# Mutating a minibinder against a Listeria DUF2481 protein

The target is a DUF2481 domain-containing protein from Listeria, possibly just one domain of it.

Target sequence: MEVLEMTEKVLEITENKERQREIISYLINENLPFADRKVLQKELNDLMNTNTEEKMRTWMKKEARAIVGNRNWENMNIIEFVKLRHAGLTQSEIADFFNVSKSKMDNFVAIRENRSYYRKNFVYDLHRIARENWTDK

Starting binder sequence: SAVTALAIFIAQQADKIREKIERNRNLSRAERNLKALIRIVRKILRTEPLTPEQRQRLEEILRELKRLLEEAREKRREQERRRR

The two are predicted to dock like this:
């Protein structure tokens, strides 16, 4: 399943780039009516935004793997959770990385010892700066 | 240790901001974010029990952050002069 999903995502990125090149070729080489040009420009912008999101998601997964190594959710602790947050990941992105529900993530953070550690050690500005550095090229 | 991990993350963010300053991009945001990183490092230096090595590493990071902040301010002033 996971390998198949990764293969499908690589194919989607390739198809996205092929369509972008096709649209660029039309916009450069064809004398299109203004309305048609605007439709193709909108599609191109949407494809570029999707490609940027896929690149960001890939980079976030790579960063998460670097922080937690091969540990799974059962071995993850609040120290690593805070590191992931400081690297710029949201709680939803961490839950997706481990393939756990948002509810399971919320319960993990709500544990008294975890909540105390999180409140003492999480620095929002680190999270924000890291995320801005990833998203702002 | 937690402090060492923070120092590494802060240095990594500083490097990314340095690249933007070199490219003359997002200078106002760079200035804001460098000020925030300086505040974080100063708080660690003030409040955490540190080995001499950890203190030295954080003081080196603080010096680099201040250098980058001044560089960003200089480049921002230059951009504003060109707009006149």
């Amino acid at each position: 399943m996971e390998v198949l999903e990764m293969t499908e995502k690589v194919l989607e990125i390739t198809e996205n780039k092929e369509r972008q090149r096709e649209i660029i070729s039309y916009l450069i080489n064809e004398n299109l009516p203004f309305a048609d040009r605007k439709v193709l420009q909108k599609e191109l912008n949407d494809l570029m935004n999707t490609n940027t999101e896929e690149k960001m998601r890939t980079w976030m997964k790579k960063e998460a793997r670097a922080i937690v190594g091969n540990r799974n959710w059962e071995n993850m602790n609040i120290i690593e959770f805070v590191k992931l947050r400081h690297a710029g990941l949201t709680q939803s992105e961490i839950a997706d990385f481990f393939n756990v529900s948002k509810s399971k993530m919320d319960n993990f953070v709500a544990i008294r010892e975890n909540r105390s550690y999180y409140r003492k050690n999480f620095v929002y500005d680190l999270h924000r700066i890291a995320r801005e550095n990833w998203t702002d090229k | 240790s937690a402090v060492t991990a923070l120092a590494i993350f802060i240095a990594q963010q500083a490097d990314k901001i340095r690249e933007k300053i070199e490219r003359n991009r997002n200078l106002s945001r760079a200035e804001r974010n460098l000020k925030a990183l300086i505040r974080i490092v100063r708080k660690i230096l003030r409040t955490e029990p540190l080995t001499p090595e950890q203190r030295q590493r954080l003081e080196e990071i603080l010096r680099e952050l201040k250098r980058l902040l001044e560089e960003a301010r200089e480049k921002r002033r230059e951009q504003e002069r060109r707009r006149r």

The site is mostly helical, with hydrophobic target residues (Val123, Leu126, Ile129) among polar and charged ones (Asp125, Arg128, Glu132, Asn133, Asp136). The 84-residue binder meets it with two helices and nearby loops. Every structure here is predicted, and every binding outcome is inferred from those models rather than measured.

Each design puts one binder mutation into the baseline, the best design so far.

## 1. Glu48→Arg

Glu48→Arg gives higher predicted affinity. In this binder loop, the glutamate has no steady target contact, whereas arginine lies against the target's Lys120 and hydrogen-bonds to Asn121. Its long reach and hydrogen-bond donors probably supply an extra attachment point, despite the nearby positive lysine. This becomes the baseline.

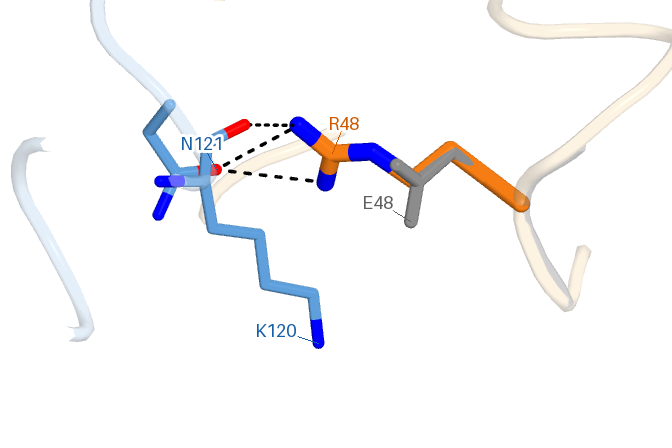
Glu48→Arg near target Lys120 and Asn121, with the old binder laid onto the new pose, the old side chain gray, the new one orange and target residues blue. Here and below, any dashes link polar atoms that lie close in one sampled model; the description keeps to bonds found in a majority of the models.

## 2. Arg23→Asn

With Arg23→Asn, predicted affinity is about the same. Neither side chain at this helix 1 position keeps contact with the target, so there seems little to gain or lose. The baseline stays.

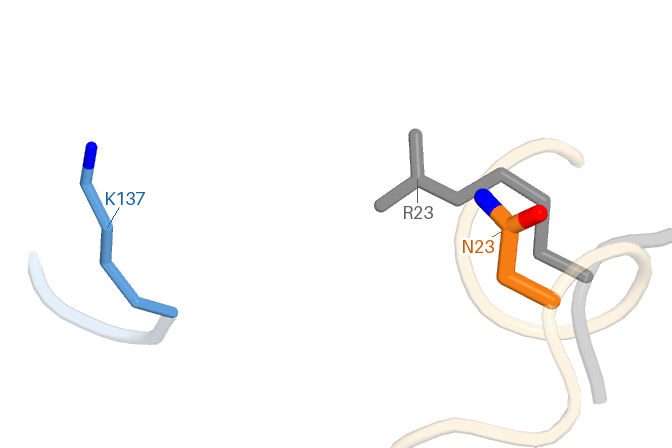
Arg23→Asn with target Lys137.

## 3. Arg29→Met

Arg29→Met ties with the baseline by the score and is not kept. On helix 2, arginine forms salt bridges with target Glu132 and Asp136; neutral methionine only grazes those two and Asn133. Binder Lys20 gains a hydrogen bond to Asn133, which may compensate, or the bridges may simply contribute little.

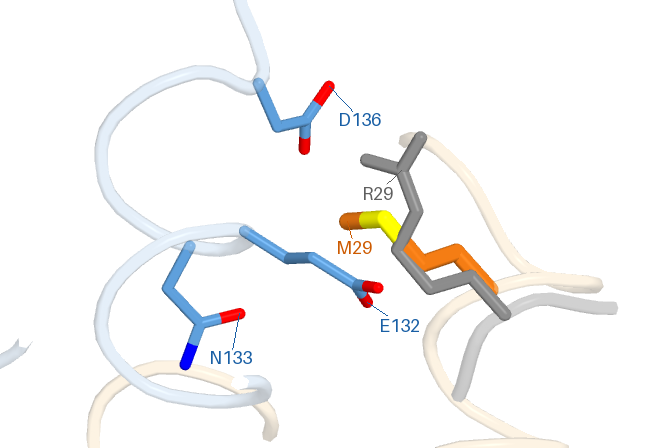
Arg29→Met with target Glu132, Asn133 and Asp136.

## 4. Phe9→Ala

Phe9→Ala is superior by the score. In the baseline, this helix 1 ring only brushes target His86, Ala87 and Leu126, and alanine still brushes His86 and Leu126. The contacts don't explain the gain, though removing poorly used bulk might let the helix settle better. The baseline now carries Arg48 and Ala9.

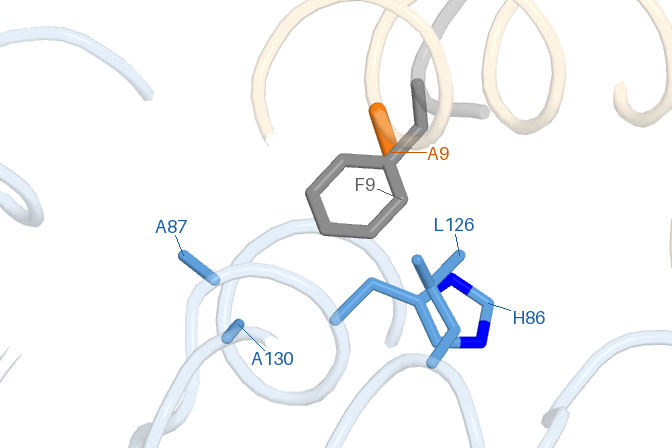
Phe9→Ala with target His86, Ala87, Leu126 and Ala130.

## 5. Ala2→Val

Predicted affinity holds steady with Ala2→Val. Both residues, at the start of helix 1, rest against target Tyr117 and Asn121, so the extra methyl groups find no new partner. Binder Lys20 loses its hydrogen bond to the target's Asp136 backbone. Alanine stays.

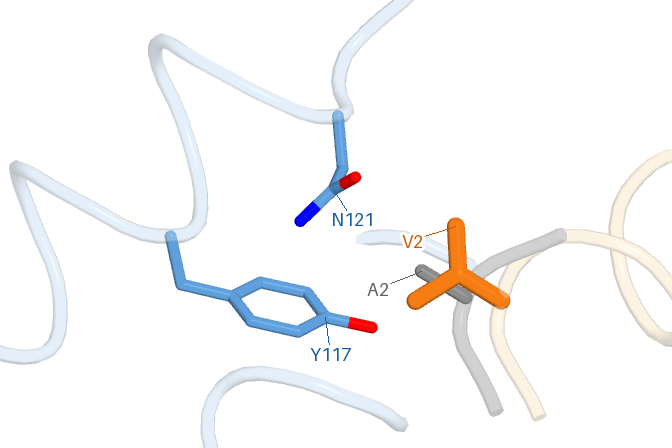
Ala2→Val with target Tyr117 and Asn121.

## 6. Lys20→Ile

Lys20→Ile leaves predicted affinity essentially unchanged. The helix 1 lysine contacts target Asn133 and donates a hydrogen bond to the Asp136 backbone; isoleucine can only lean on Asp136. Binder Arg48 also sits close to the like-charged target Lys120. The lost bond looks dispensable, and the baseline stands.

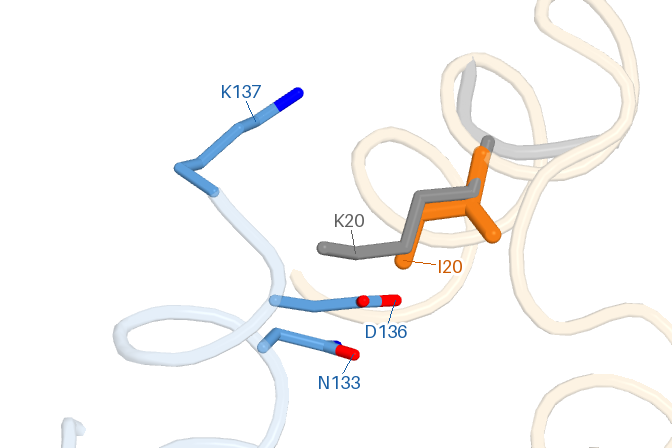
Lys20→Ile with target Asn133, Asp136 and Lys137.

## 7. Ala36→Asp

By the score, Ala36→Asp is level with the baseline. Alanine on helix 2 skims target Asp125, Arg128 and Ile129, while aspartate makes a salt bridge with Arg128. The cost of stripping water from the charges may cancel their attraction. The mutation is dropped.

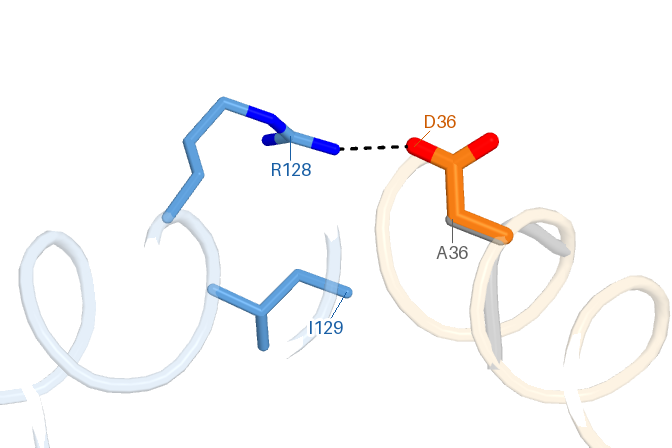
Ala36→Asp with target Arg128 and Ile129, the old binder laid onto the new pose.

## 8. Asn26→Gln

Asn26→Gln makes no real difference to predicted affinity. Either amide hydrogen-bonds from this binder loop to target Asp136, so the loop apparently accommodates the extra length. Binder Lys20 adds a hydrogen bond to Asn133, but the baseline remains.

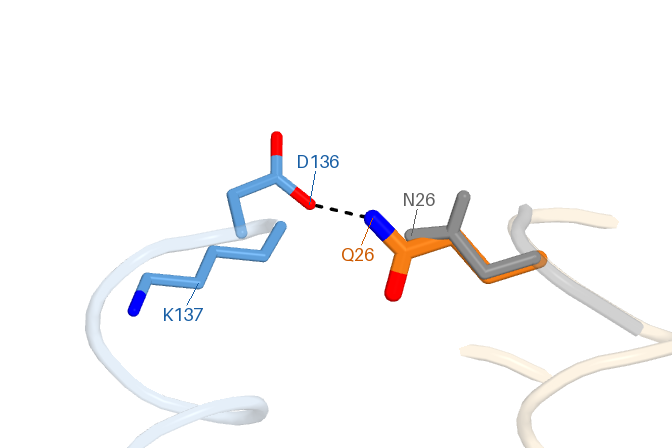
Asn26→Gln with target Asp136 and Lys137.

## 9. Asn33→Gln

For Asn33→Gln, predicted affinity is comparable to the baseline's. Both residues sit against target Ile129 from helix 2 and hydrogen-bond to Glu132, but the longer glutamine trades a bond to Arg128 for one to Asn133. Binder Lys20 switches its bond from Asp136 to Asn133, Lys16 leaves Asn133, and Arg25 meets target Lys137. It looks like an even exchange, and asparagine stays.

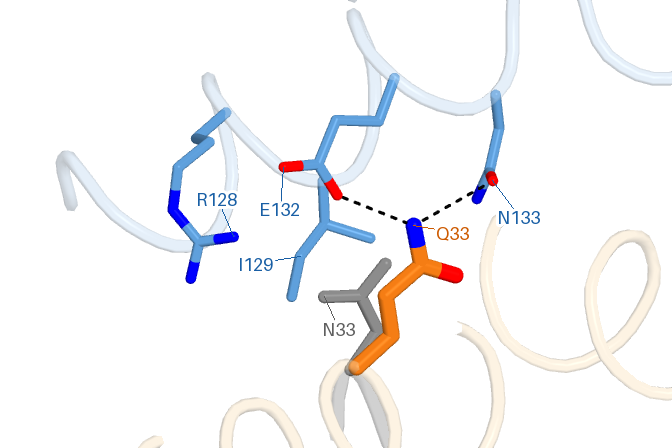
Asn33→Gln with target Arg128, Ile129, Glu132 and Asn133.

## 10. Gln13→Trp

Gln13→Trp lowers predicted affinity. Glutamine on helix 1 fits against target Ile129 and Ala130 and hydrogen-bonds to Asn133. Tryptophan touches all three without that bond. Although binder Ala36 gains contact with Asp125, Ile10 loses Leu126, Lys16 loses Asn133 and Lys20 loses its backbone bond to Asp136. The bulky ring probably disturbs the seating of helix 1, and the mutation is discarded.

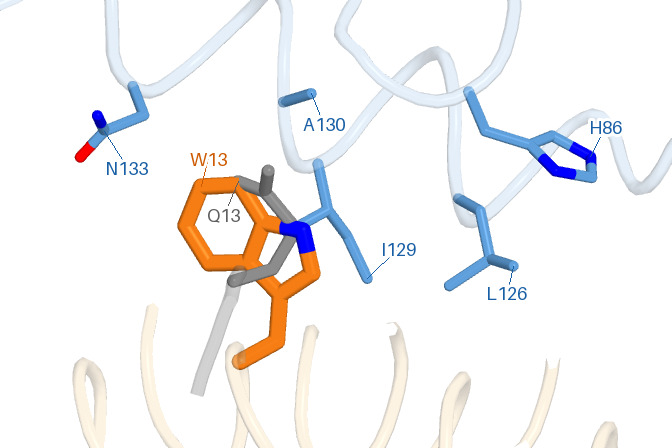
Gln13→Trp with target His86, Leu126, Ile129, Ala130 and Asn133.

## 11. Lys16→Asn

Lys16→Asn comes out even by the score. The shorter residue still reaches target Asn133 from helix 1. Binder Gln13 and Lys20 lose their hydrogen bonds, while Ala9 closes on Leu126 and Arg29 pairs with Glu132. This suggests that the lost bond alone doesn't account for the Trp13 result. Lysine is retained.

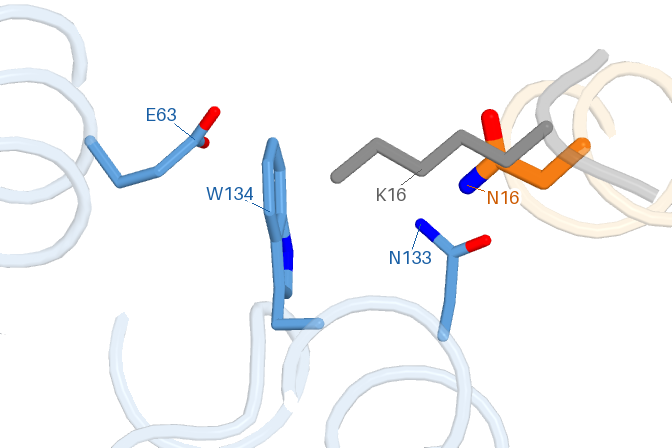
Lys16→Asn with target Glu63, Asn133 and Trp134.

## 12. Ala2→Gln

Ala2→Gln is inferior by the score and is rejected. Like alanine and valine, glutamine sits against target Tyr117 and Asn121. Binder Lys20 loses its backbone bond, but that also happens with valine, so the contacts offer no clear explanation. Perhaps a long polar side chain suits this spot less than a compact nonpolar one.

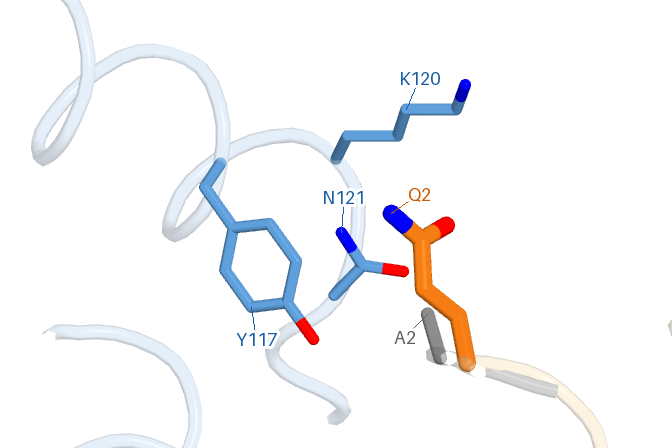
Ala2→Gln with target Tyr117, Lys120 and Asn121.

## 13. Arg29→Tyr

Predicted affinity is much the same with Arg29→Tyr. Arginine's contact and salt bridge with target Asp136 give way to glancing contacts with Glu132 and Asp136. Binder Asn26 gains a hydrogen bond to the Lys137 backbone as Lys20 loses its bond to Asp136. Again the charge appears optional; the baseline stays.

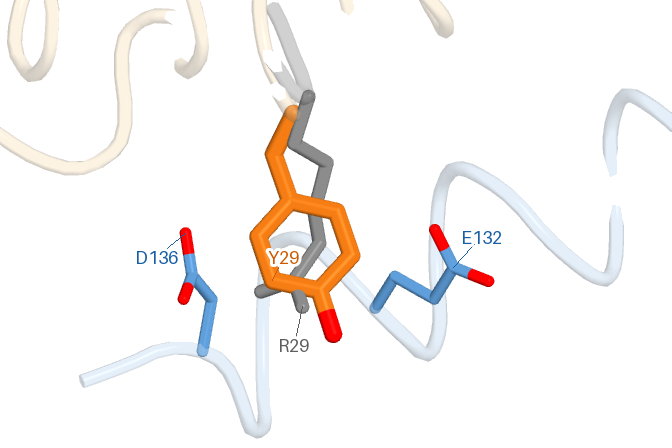
Arg29→Tyr with target Glu132 and Asp136.

## 14. Leu37→Ala

Leu37→Ala matches the baseline by the score and is not adopted. Leucine on helix 2 packs against target Ile129, which alanine hardly reaches. Binder Asn26 moves against Asp136, Arg48 nears the like-charged Lys120, and Lys20 loses its backbone bond. Losing hydrophobic contact usually costs something, but Gln13 and Asn33 may cover Ile129 well enough.

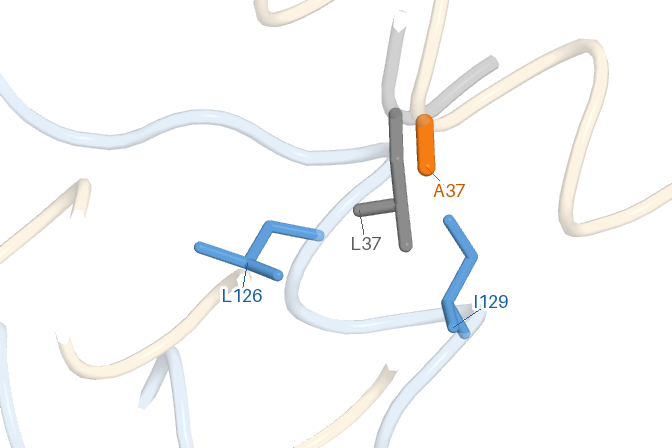
Leu37→Ala with target Leu126 and Ile129.

## 15. Arg29→His

Arg29→His has no appreciable effect on predicted affinity, so arginine stays. Histidine gives up the salt bridge with target Asp136 and holds no lasting contact at all. With nothing gained elsewhere, this is the clearest sign that the bridge adds little.

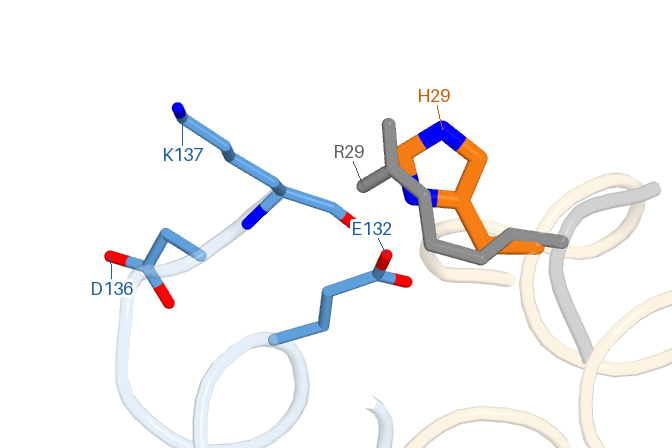
Arg29→His with target Glu132, Asp136 and Lys137.

## 16. Lys16→Met

With Lys16→Met, the design is on a par with the baseline by the score. Methionine lies against target Asn133 as lysine does. Together with the asparagine result, this implies that the contact needs no charge. The baseline is unchanged.

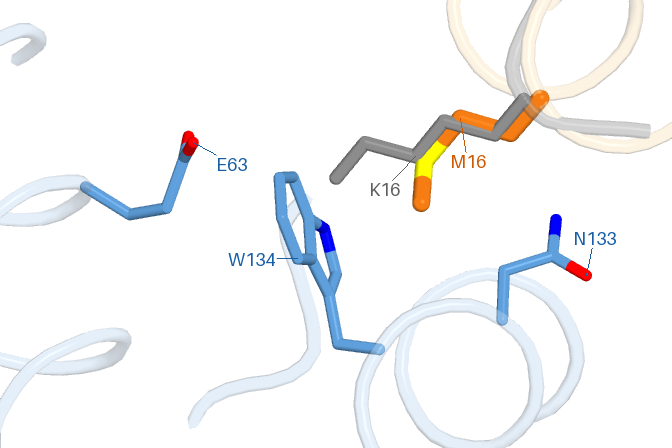
Lys16→Met with target Glu63, Asn133 and Trp134.

## 17. Arg25→Lys

Arg25→Lys neither raises nor lowers predicted affinity noticeably. The loop arginine only grazes target Lys137, whereas lysine hydrogen-bonds to its backbone. Binder Lys20 meanwhile loses its bond to the Asp136 backbone, so one may offset the other. Arginine is kept.

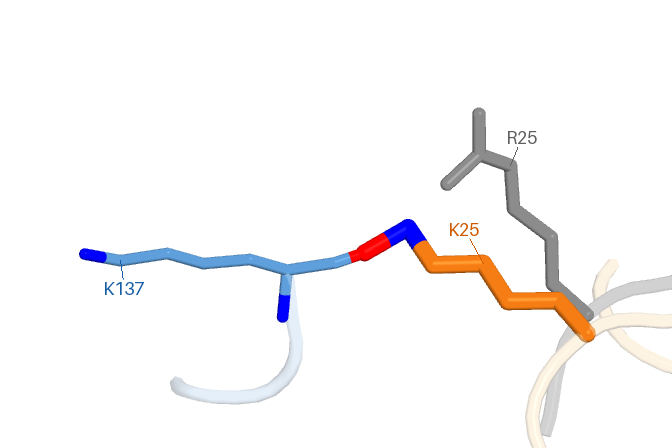
Arg25→Lys with target Lys137.

## 18. Lys20→Arg

Lys20→Arg yields similar predicted affinity and is not carried forward. Arginine keeps the contact with target Asn133, moves the backbone hydrogen bond from Asp136 to Asn133, and adds packing and a salt bridge with Asp136. Since isoleucine does about as well, extra polar contacts here seem to be worth little.

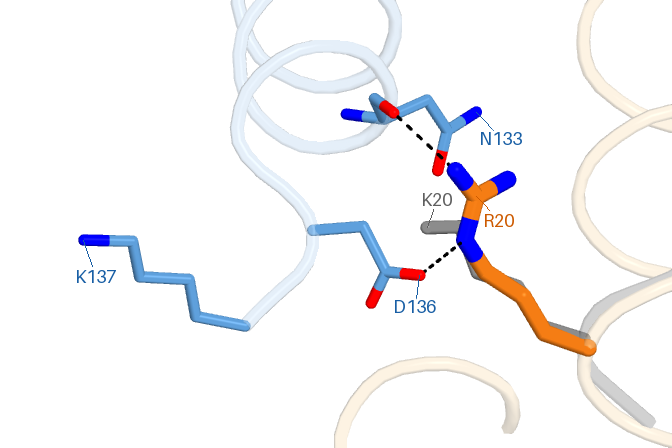
Lys20→Arg with target Asn133, Asp136 and Lys137.

## The best design and what the target wants

The best is design 4, carrying Glu48→Arg and Phe9→Ala. Its predicted affinity is far higher than the starting binder's, and its interface is modelled with confidence.

Final binder sequence: SAVTALAIAIAQQADKIREKIERNRNLSRAERNLKALIRIVRKILRTRPLTPEQRQRLEEILRELKRLLEEAREKRREQERRRR

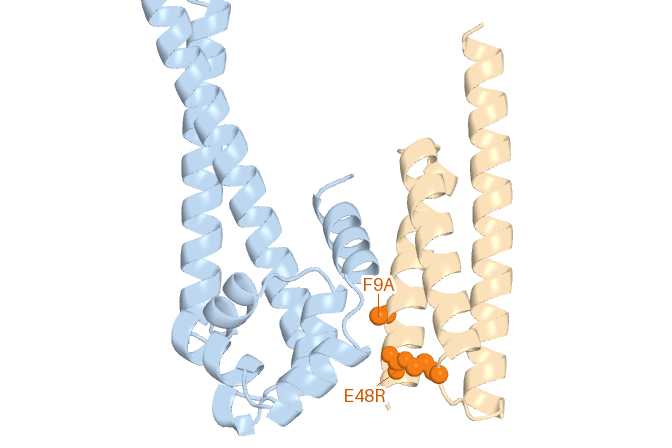
The final complex, with the target pale blue, the binder pale orange and the side chains that differ from the start as orange spheres.

The predictions favor a long hydrogen-bond donor, arginine, at binder position 48 to reach target Asn121, and a small residue at position 9 beside His86 and Leu126. They also favor glutamine at 13 against Ile129, Ala130 and Asn133, and compact alanine or valine at 2 against Tyr117 and Asn121. Avoid bulky aromatics at 9 and 13, and glutamine at 2.

Binder Ala5, Leu6 and Ile10 pack against target Lys83, His86 and Leu126 respectively. Ile40 covers Val123, Asp125 and Leu126, and Arg39 pairs with Asp125. These five are never mutated, so their importance is untested. Either amide works at binder positions 26 and 33, and Leu37 can shrink to alanine.

Around target Glu132, Asn133, Asp136 and Lys137, the models are permissive: binder positions 16, 20, 25 and 29 accept every substitution tried. New salt bridges, whether to Asp136 or Arg128, bring no predicted gain.